The target, a STAS domain-containing protein: MSTGPGPRPRTVTVPVEGELDHESCEELVRAVTVHLAARPQVEVLRLDCAGMSLCDSMGLSALLQIRRDVDAAGGRLRLDHRPAHLERLLRLTGTADYLLADRPD

The starting design, a 93-residue minibinder: PKIGTAEEYKEVIKQFQKLLRRVANSKSKEEDRKILERVKEIASSYKKLDEVLKELDKKFGKEIEEKMDKPYLVPYIIDLAFAAEEIIYELEN

Predicted complex (target, then binder):
């Protein structure tokens, strides 16, 4: 009988629900910080953006900080299920390559 | 300040993109202050962007000037890039 394997201990998924803006961005950054401090060390921090209804300029600022924090911890950041509005913001700002790279730096 | 051409605003957006990369990699408030000065120099050279700059200063200027907080500097530059893109659209259509 299989009880299923547990979650991948080296990949953590954080859902981003609703608006990512000045009211919510600090909470997301804190949640990521908690995961990065946990053991065993996170190899991949995955933000699931399927439920993100808005990302304004404050929200993008938080994503850039998260990339820096993940890189500093030795992990890799993924932004999955990016809605069209987020992809447009990343293109306009020239930050897509930075945020979406598979490798640190 | 000048009116500017669509081609000039496309170059402005590229400059703002480079400045956003510098902010993302910046490790000091001194570097962030230099980036802010460059942003203002670019935006104030164009009449329409200078108007946007003045509106952004009303919203965020004190937090940026007093604290040089990176979480406010990034949206400041992004909103100017949005404005430049809108100006390009107006000039080409």
């Amino acid at each position: 009988m299989s009880t299923g394997p547990g979650p991948r201990p080296r990949t953590v998924t954080v859902p981003v629900e609703g608006e990512l803006d000045h009211e919510s961005c600090e909470e997301l950054v804190r949640a990521v910080t908690v995961h990065l401090a946990a053991r065993p060390q996170v190899e991949v921090l995955r933000l699931d953006c399927a439920g993100m209804s808005l990302c304004d300029s404050m929200g993008l600022s938080a994503l850039l900080q998260i990339r820096r924090d993940v890189d500093a911890a030795g992990g890799r950041l993924r932004l999955d299920h990016r809605p069209a509005h987020l992809e447009r913001l990343l293109r306009l700002t020239g930050t897509a390559d930075y945020l979406l790279a598979d490798r640190p730096d | 300040p000048k009116i500017g051409t669509a081609e000039e605003y496309k170059e402005v957006i590229k400059q703002f993109q480079k400045l956003l990369r510098r902010v993302a990699n910046s490790k000091s408030k001194e570097e962030d202050r230099k980036i802010l000065e460059r942003v203002k120099e670019i935006a104030s050279s164009y009449k329409k962007l200078d108007e946007v700059l003045k509106e952004l200063d009303k919203k965020f200027g004190k937090e940026i000037e007093e604290k040089m907080d990176k979480p406010y500097l990034v949206p400041y530059i992004i909103d100017l890039a949005f404005a430049a893109e809108e100006i390009i659209y107006e000039l080409e259509n």

The site was largely helical, with one stretch of the target running from Ser57 to Arg68 and another from Arg88 to Tyr98. On the binder's first helix, Gln17 hydrogen-bonded to the backbone of target Leu92, and Leu20 lay against target Thr93. The binder's fourth helix contributed Val74, Pro75, Ile78 and Phe82, along with Glu85, which formed a salt bridge with target Arg88.

All structures and binding outcomes here were computed rather than measured. Each variant was built on the running best, and a substitution was carried forward only if it improved predicted binding.

## Glutamine at 78

With glutamine in place of Ile78, predicted binding was far weaker than for the starting design. The isoleucine had rested against target Ser57, Leu60 and Thr93, bridging both stretches of the site. The variant could not be placed reliably on the target, but a polar amide was probably a poor substitute for that hydrocarbon bridge.

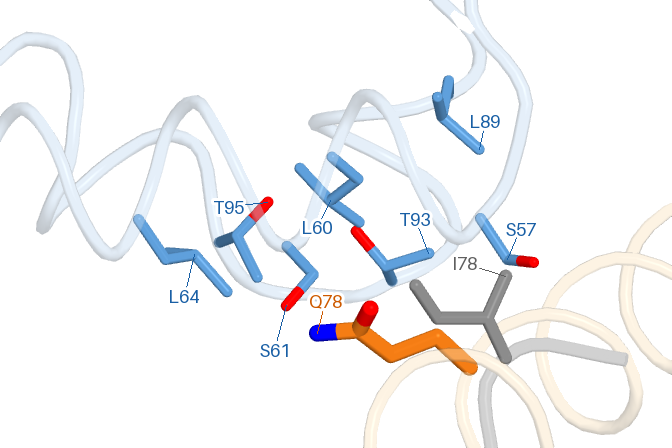
Glutamine (orange) in place of Ile78 (gray), with target residues in blue, including Ser57, Leu60 and Thr93. Only one of the repeated predictions is pictured each time, with dashes for its possible hydrogen bonds; the description keeps to bonds found in a majority of the models.

## Histidine at 20

For the variant with histidine in place of Leu20, the computed affinity declined. Leucine had met target Thr93, whereas the variant yielded no dependable binding arrangement. A rigid, more polar ring may have fitted this spot less well than an aliphatic side chain.

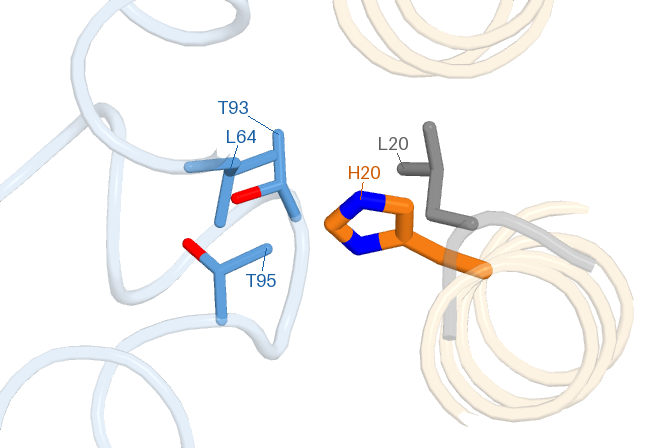
Histidine in place of Leu20, with target Leu64, Thr93 and Thr95.

## Leucine at 24

Leucine in place of Ala24 was predicted to be strongly affinity-enhancing, and this variant became the running best. Alanine, on the first helix, had only grazed target Arg68, while leucine reached target Leu64 and Tyr98, plausibly covering a hydrophobic patch. Nearby, binder Leu20 shifted from target Thr93 to Thr95, and binder Arg21 gained a salt bridge to target Asp97 and contact with Tyr98.

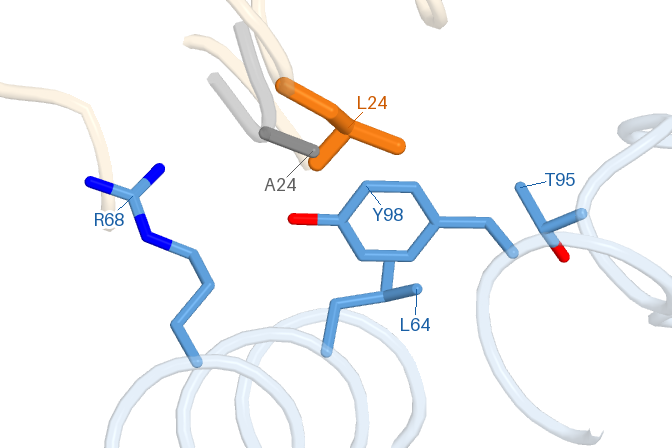
Leucine in place of Ala24, with target Leu64, Arg68 and Tyr98.

## Tyrosine at 81

Tyrosine in place of Ala81 made the design bind far worse in the prediction. This fourth-helix alanine had sat against target Leu92. Tyrosine kept that contact, hydrogen-bonded to the Leu92 backbone and reached target Thr93. However, binder Ile13 lost target Leu92, and binder Gln17 lost target Thr93 and a hydrogen bond to the Arg91 backbone. The large ring seemed to crowd out the first helix.

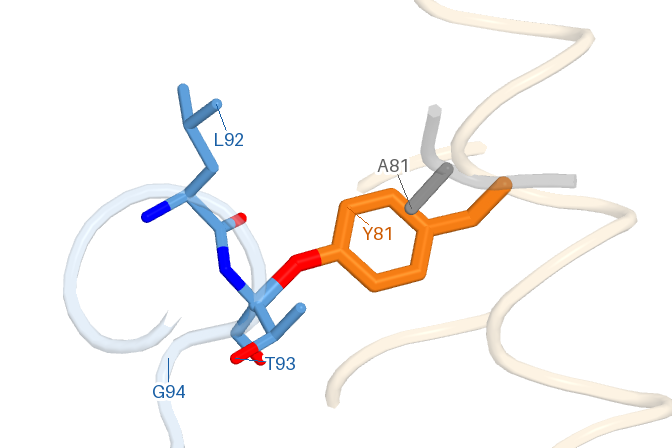
Tyrosine in place of Ala81, with target Leu92, Thr93 and Gly94.

## Glycine at 78

Carrying glycine in place of Ile78, the binder formed a modelled interaction far weaker than that of the running best. No trustworthy complex emerged. Glycine has no side chain to span target Ser57, Leu60 and Thr93, and it can loosen a helix. Together with the glutamine result, this suggested a need for hydrophobic bulk.

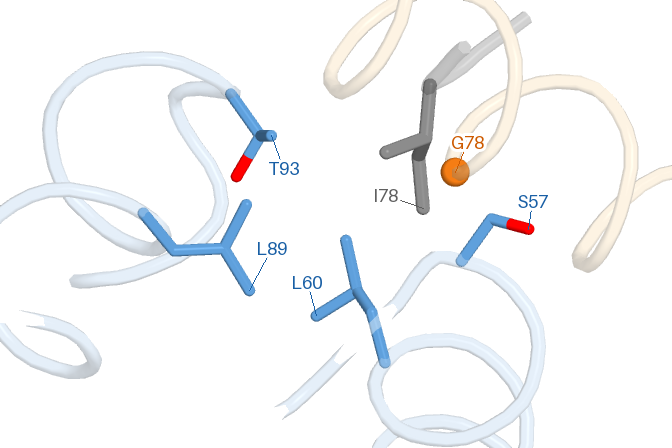
Glycine in place of Ile78, with target Ser57, Leu60, Leu89 and Thr93.

## Tyrosine at 71

Against the running best, tyrosine in place of Pro71 was predicted to be about equivalent. Proline, early in the fourth helix, had skimmed target Met58 and Ser61. Tyrosine lay against target Met58, Ala62 and Gln65, and its backbone hydrogen-bonded to Ser61. Binder Arg21 lost contact with target Tyr98, perhaps offsetting these gains.

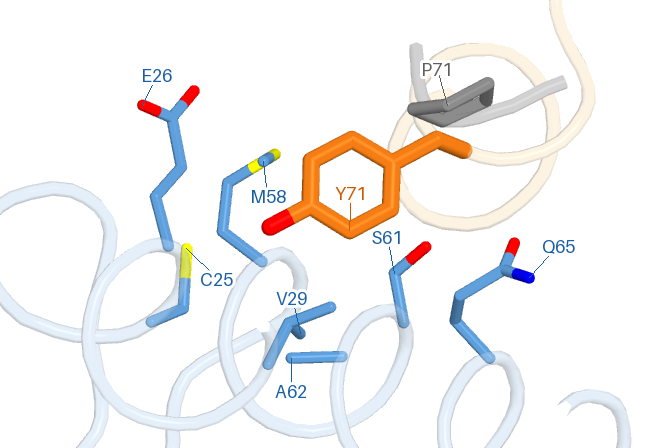
Tyrosine in place of Pro71, with target Met58, Ser61, Ala62 and Gln65.

## Alanine at 75

With alanine in place of Pro75, predicted affinity improved, and the substitution joined Leu24 in the running best. Alanine kept proline's contacts with target Ser57 and Met58 but not Ser61, which now hydrogen-bonded to the backbone of binder Pro71. Binder Tyr72 also reached target Met58. A small residue that restores the backbone NH may have let the fourth helix settle more comfortably.

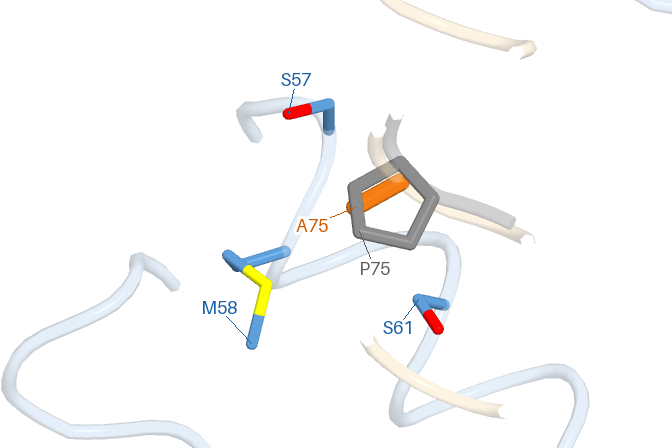
Alanine in place of Pro75, with target Ser57, Met58 and Ser61.

## Serine at 79

Serine in place of Asp79 was computed to be affinity-neutral. Both side chains hydrogen-bonded from the fourth helix to target Ser57, suggesting that a hydroxyl served as well as a charged carboxylate.

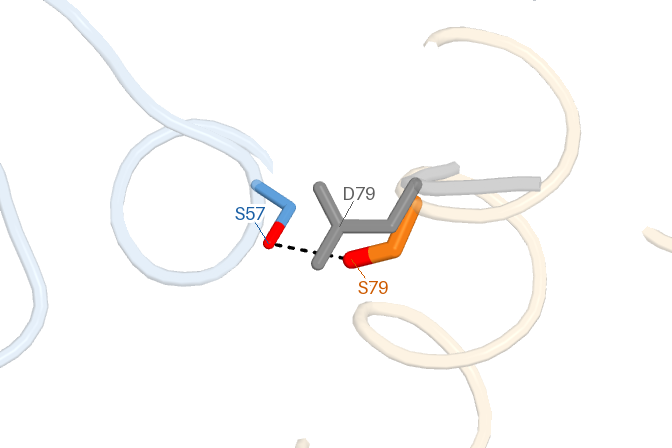
Serine in place of Asp79, with target Ser57.

## Glutamine at 63

Glutamine in place of Glu63 made no real difference to predicted binding. Neither residue had a consistent target contact from this third-helix position, so removing the charge probably went unfelt at the interface.

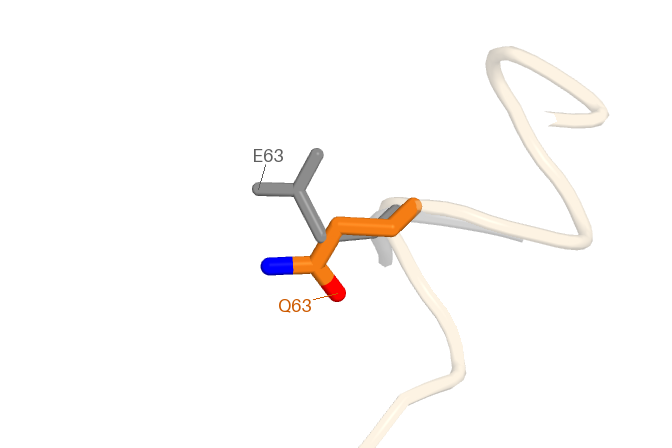
Glutamine in place of Glu63, with no target residue close enough to draw.

## Glutamine at 75

Bearing glutamine in place of Ala75, the binder was expected to hold the target far more weakly than the running best did. Glutamine kept contact with target Ser57 but lost Met58, as did binder Tyr72, and binder Arg21 parted from target Tyr98. The longer side chain probably lacked room and disturbed the wider interface.

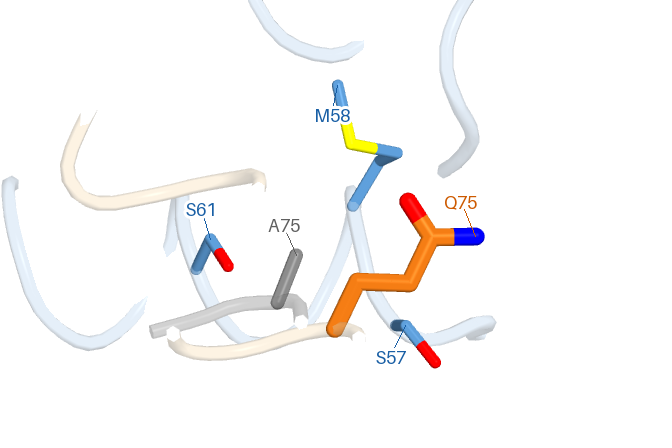
Glutamine in place of Ala75, with target Ser57, Met58 and Ser61.

## Threonine at 75

Threonine in place of Ala75 gave weaker predicted binding than the running best. It retained target Ser57 and Met58 and added a hydrogen bond to Ser61, so the contacts alone did not explain the decline. Threonine is bulkier than alanine and less suited to a helix, which may have outweighed the new bond.

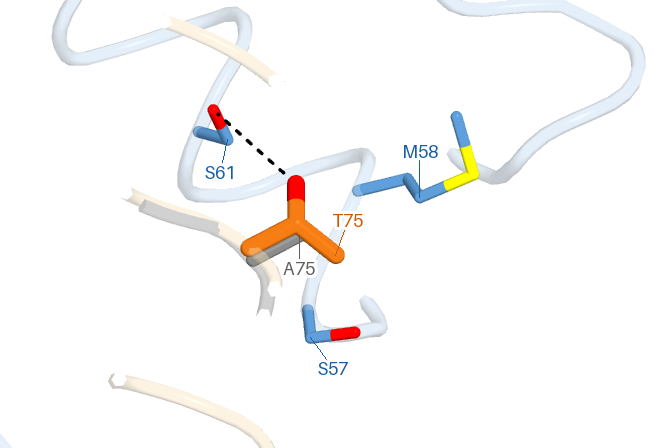
Threonine in place of Ala75, with target Ser57, Met58 and Ser61.

## Glutamate at 70

For glutamate in place of Lys70, modelled affinity held steady. The fourth-helix lysine had only brushed target Arg68. Although an opposite charge could attract that arginine, glutamate formed no lasting contact.

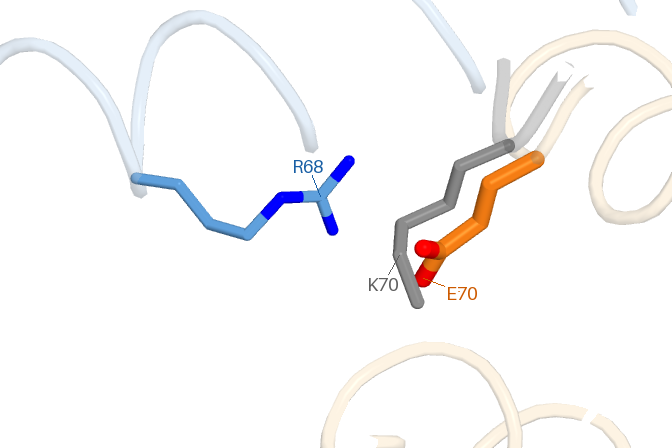
Glutamate in place of Lys70, with target Arg68.

## Valine at 13

The prediction classed valine in place of Ile13 as neutral. Shortening this first-helix side chain left only a glancing contact with target Leu92. Binder Phe82 gained contacts with target Ser57 and Thr93, possibly compensating.

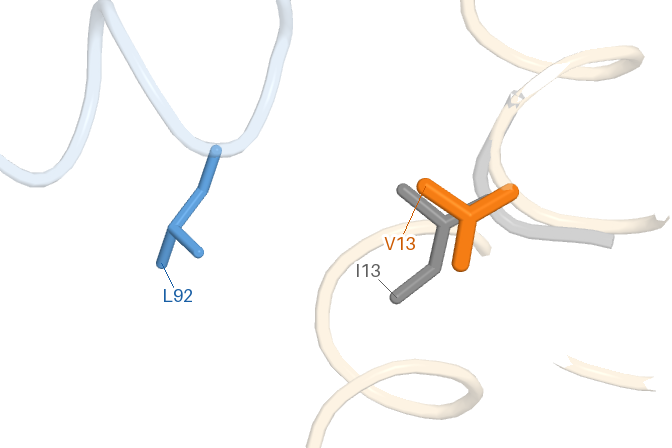
Valine in place of Ile13, with target Leu92.

## Isoleucine at 21

Isoleucine in place of Arg21 left computed binding essentially unchanged. Arginine had hydrogen-bonded to the target's Gly94 backbone, paired with Asp97 and leaned on Tyr98, whereas isoleucine scarcely reached target Gly94, Thr95 and Tyr98. The arginine's polar bonds may have offered little net benefit, as is common where water competes for them.

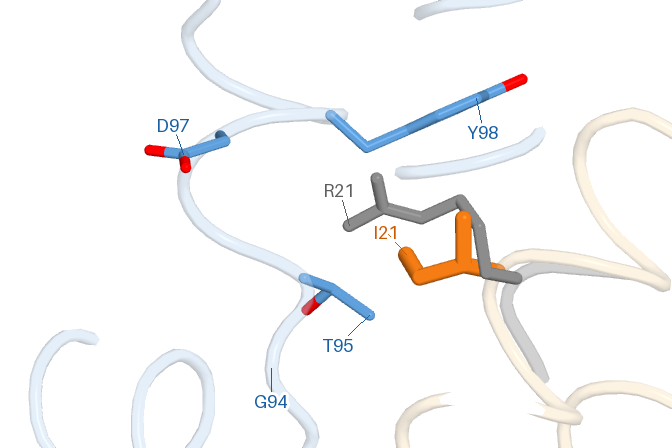
Isoleucine in place of Arg21, with target Gly94, Thr95, Asp97 and Tyr98.

## Isoleucine at 12

With isoleucine in place of Val12, the predicted interaction roughly matched that of the running best. Neither first-helix residue engaged the target consistently, so the extra carbon apparently added nothing to the interface.

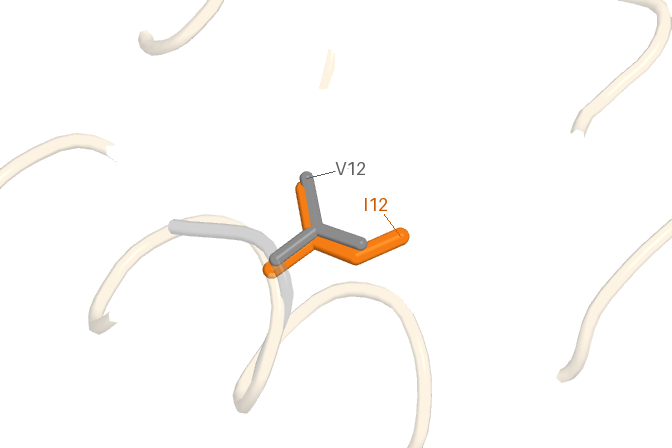
Isoleucine in place of Val12, with no target residue near enough to show.

## Tyrosine at 60

Tyrosine in place of Phe60 was modelled as on a par with the running best. Either ring reached from the binder's third helix to target Met58. The added hydroxyl hydrogen-bonded to target Ser57, perhaps merely replacing a bond to water.

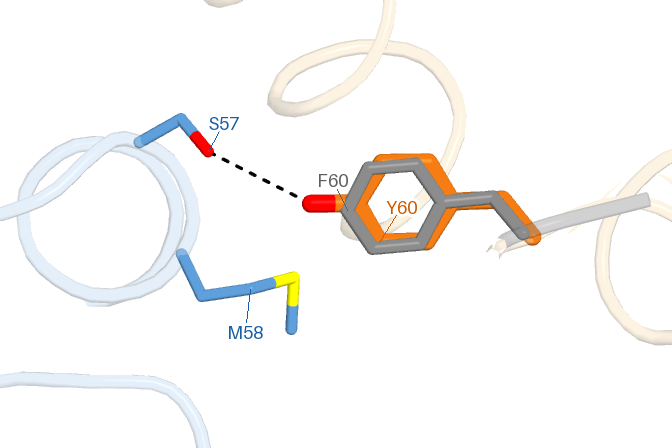
Tyrosine in place of Phe60, with target Ser57 and Met58.

## Glutamate at 24

With glutamate in place of Leu24, predicted affinity fell. Glutamate still touched target Leu64 and Tyr98 and made a salt bridge with Arg68, but the position's backbone hydrogen bonds to Arg68 and Tyr98 disappeared. Binder Leu20 slipped back from target Thr95 to Thr93, and binder Arg21 lost target Tyr98. The ion pair apparently did not repay placing a charge against a hydrophobic patch.

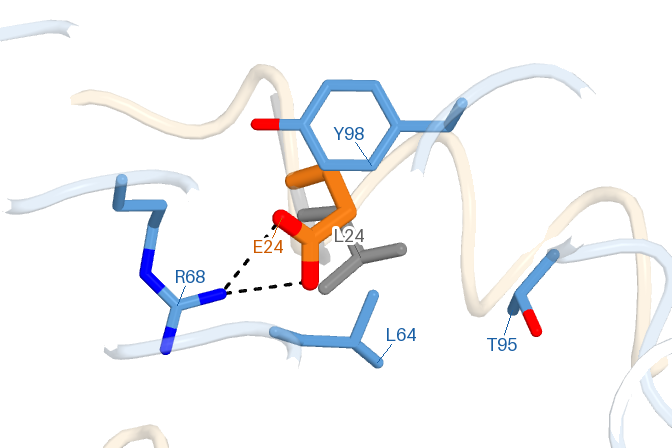
Glutamate in place of Leu24, with target Leu64, Arg68 and Tyr98.

## Tyrosine at 85

Tyrosine in place of Glu85 came out neutral for predicted affinity. It stayed against target Leu92 and traded the salt bridge with Arg88 for a hydrogen bond to the Leu92 backbone. Binder Phe82 moved from target Leu92 to Ser57 and Thr93, while the first helix lost some packing. The gains and losses seemed to cancel.

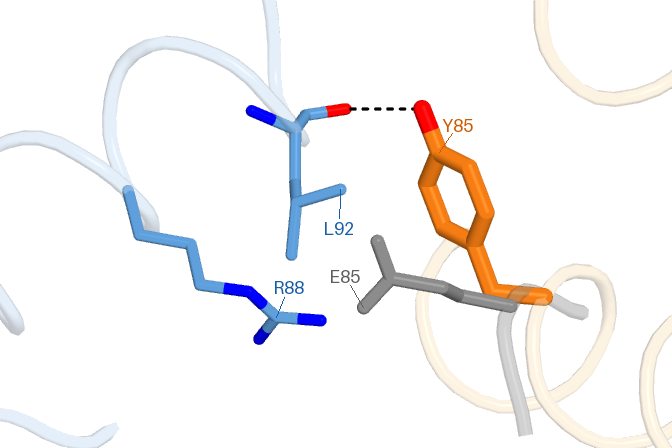
Tyrosine in place of Glu85, with target Arg88 and Leu92.

## Glutamate at 25

With glutamate in place of Asn25, the design was expected to bind much as before. The first-helix asparagine had marginal contact with target Tyr98, and glutamate found no regular partner, suggesting a peripheral position.

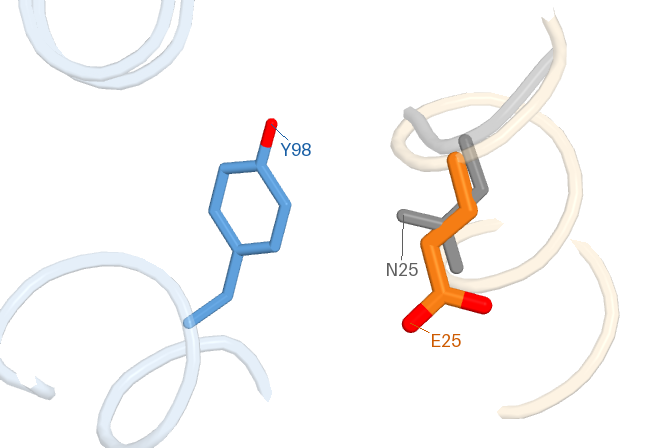
Glutamate in place of Asn25, with target Tyr98.

## The resulting design

The best design overall: PKIGTAEEYKEVIKQFQKLLRRVLNSKSKEEDRKILERVKEIASSYKKLDEVLKELDKKFGKEIEEKMDKPYLVAYIIDLAFAAEEIIYELEN

It carried leucine in place of Ala24 and alanine in place of Pro75. Its interface was modelled with confidence, and its predicted binding was far stronger than that of the starting design.

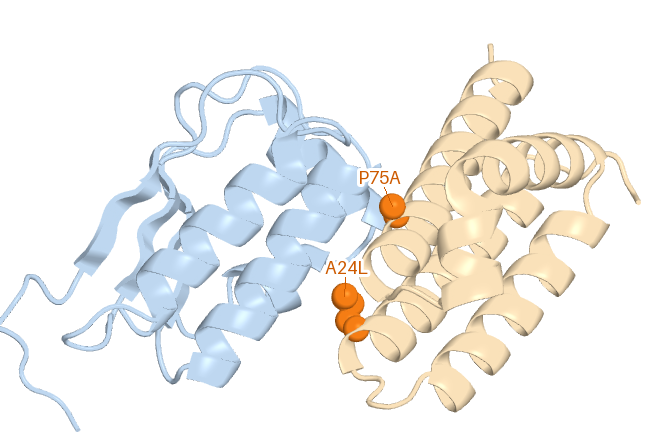
The final complex, with the target pale blue, the binder pale orange, and the binder's Leu24 and Ala75 side chains as orange spheres.

The predictions favored aliphatic side chains at the heart of the interface: binder Ile78 against target Ser57, Leu60 and Thr93, binder Leu24 against target Leu64 and Tyr98, and binder Leu20 beside target Thr95. Where the fourth helix ran close to the target, they favored small residues, with Ala75 facing target Ser57 and Met58, and Ala81 facing target Leu92. Binder Gln17 supplied a hydrogen bond to the target backbone, though its importance was untested. The polar contacts of binder positions 21, 79 and 85 tolerated the replacements tried.

The predictions disfavored polar or charged residues at binder positions 20, 24 and 78, removal of the side chain at 78, proline at 75, and added bulk at 75 or 81. Even a new hydrogen bond or salt bridge counted for less, in these models, than a nonpolar side chain of suitable size.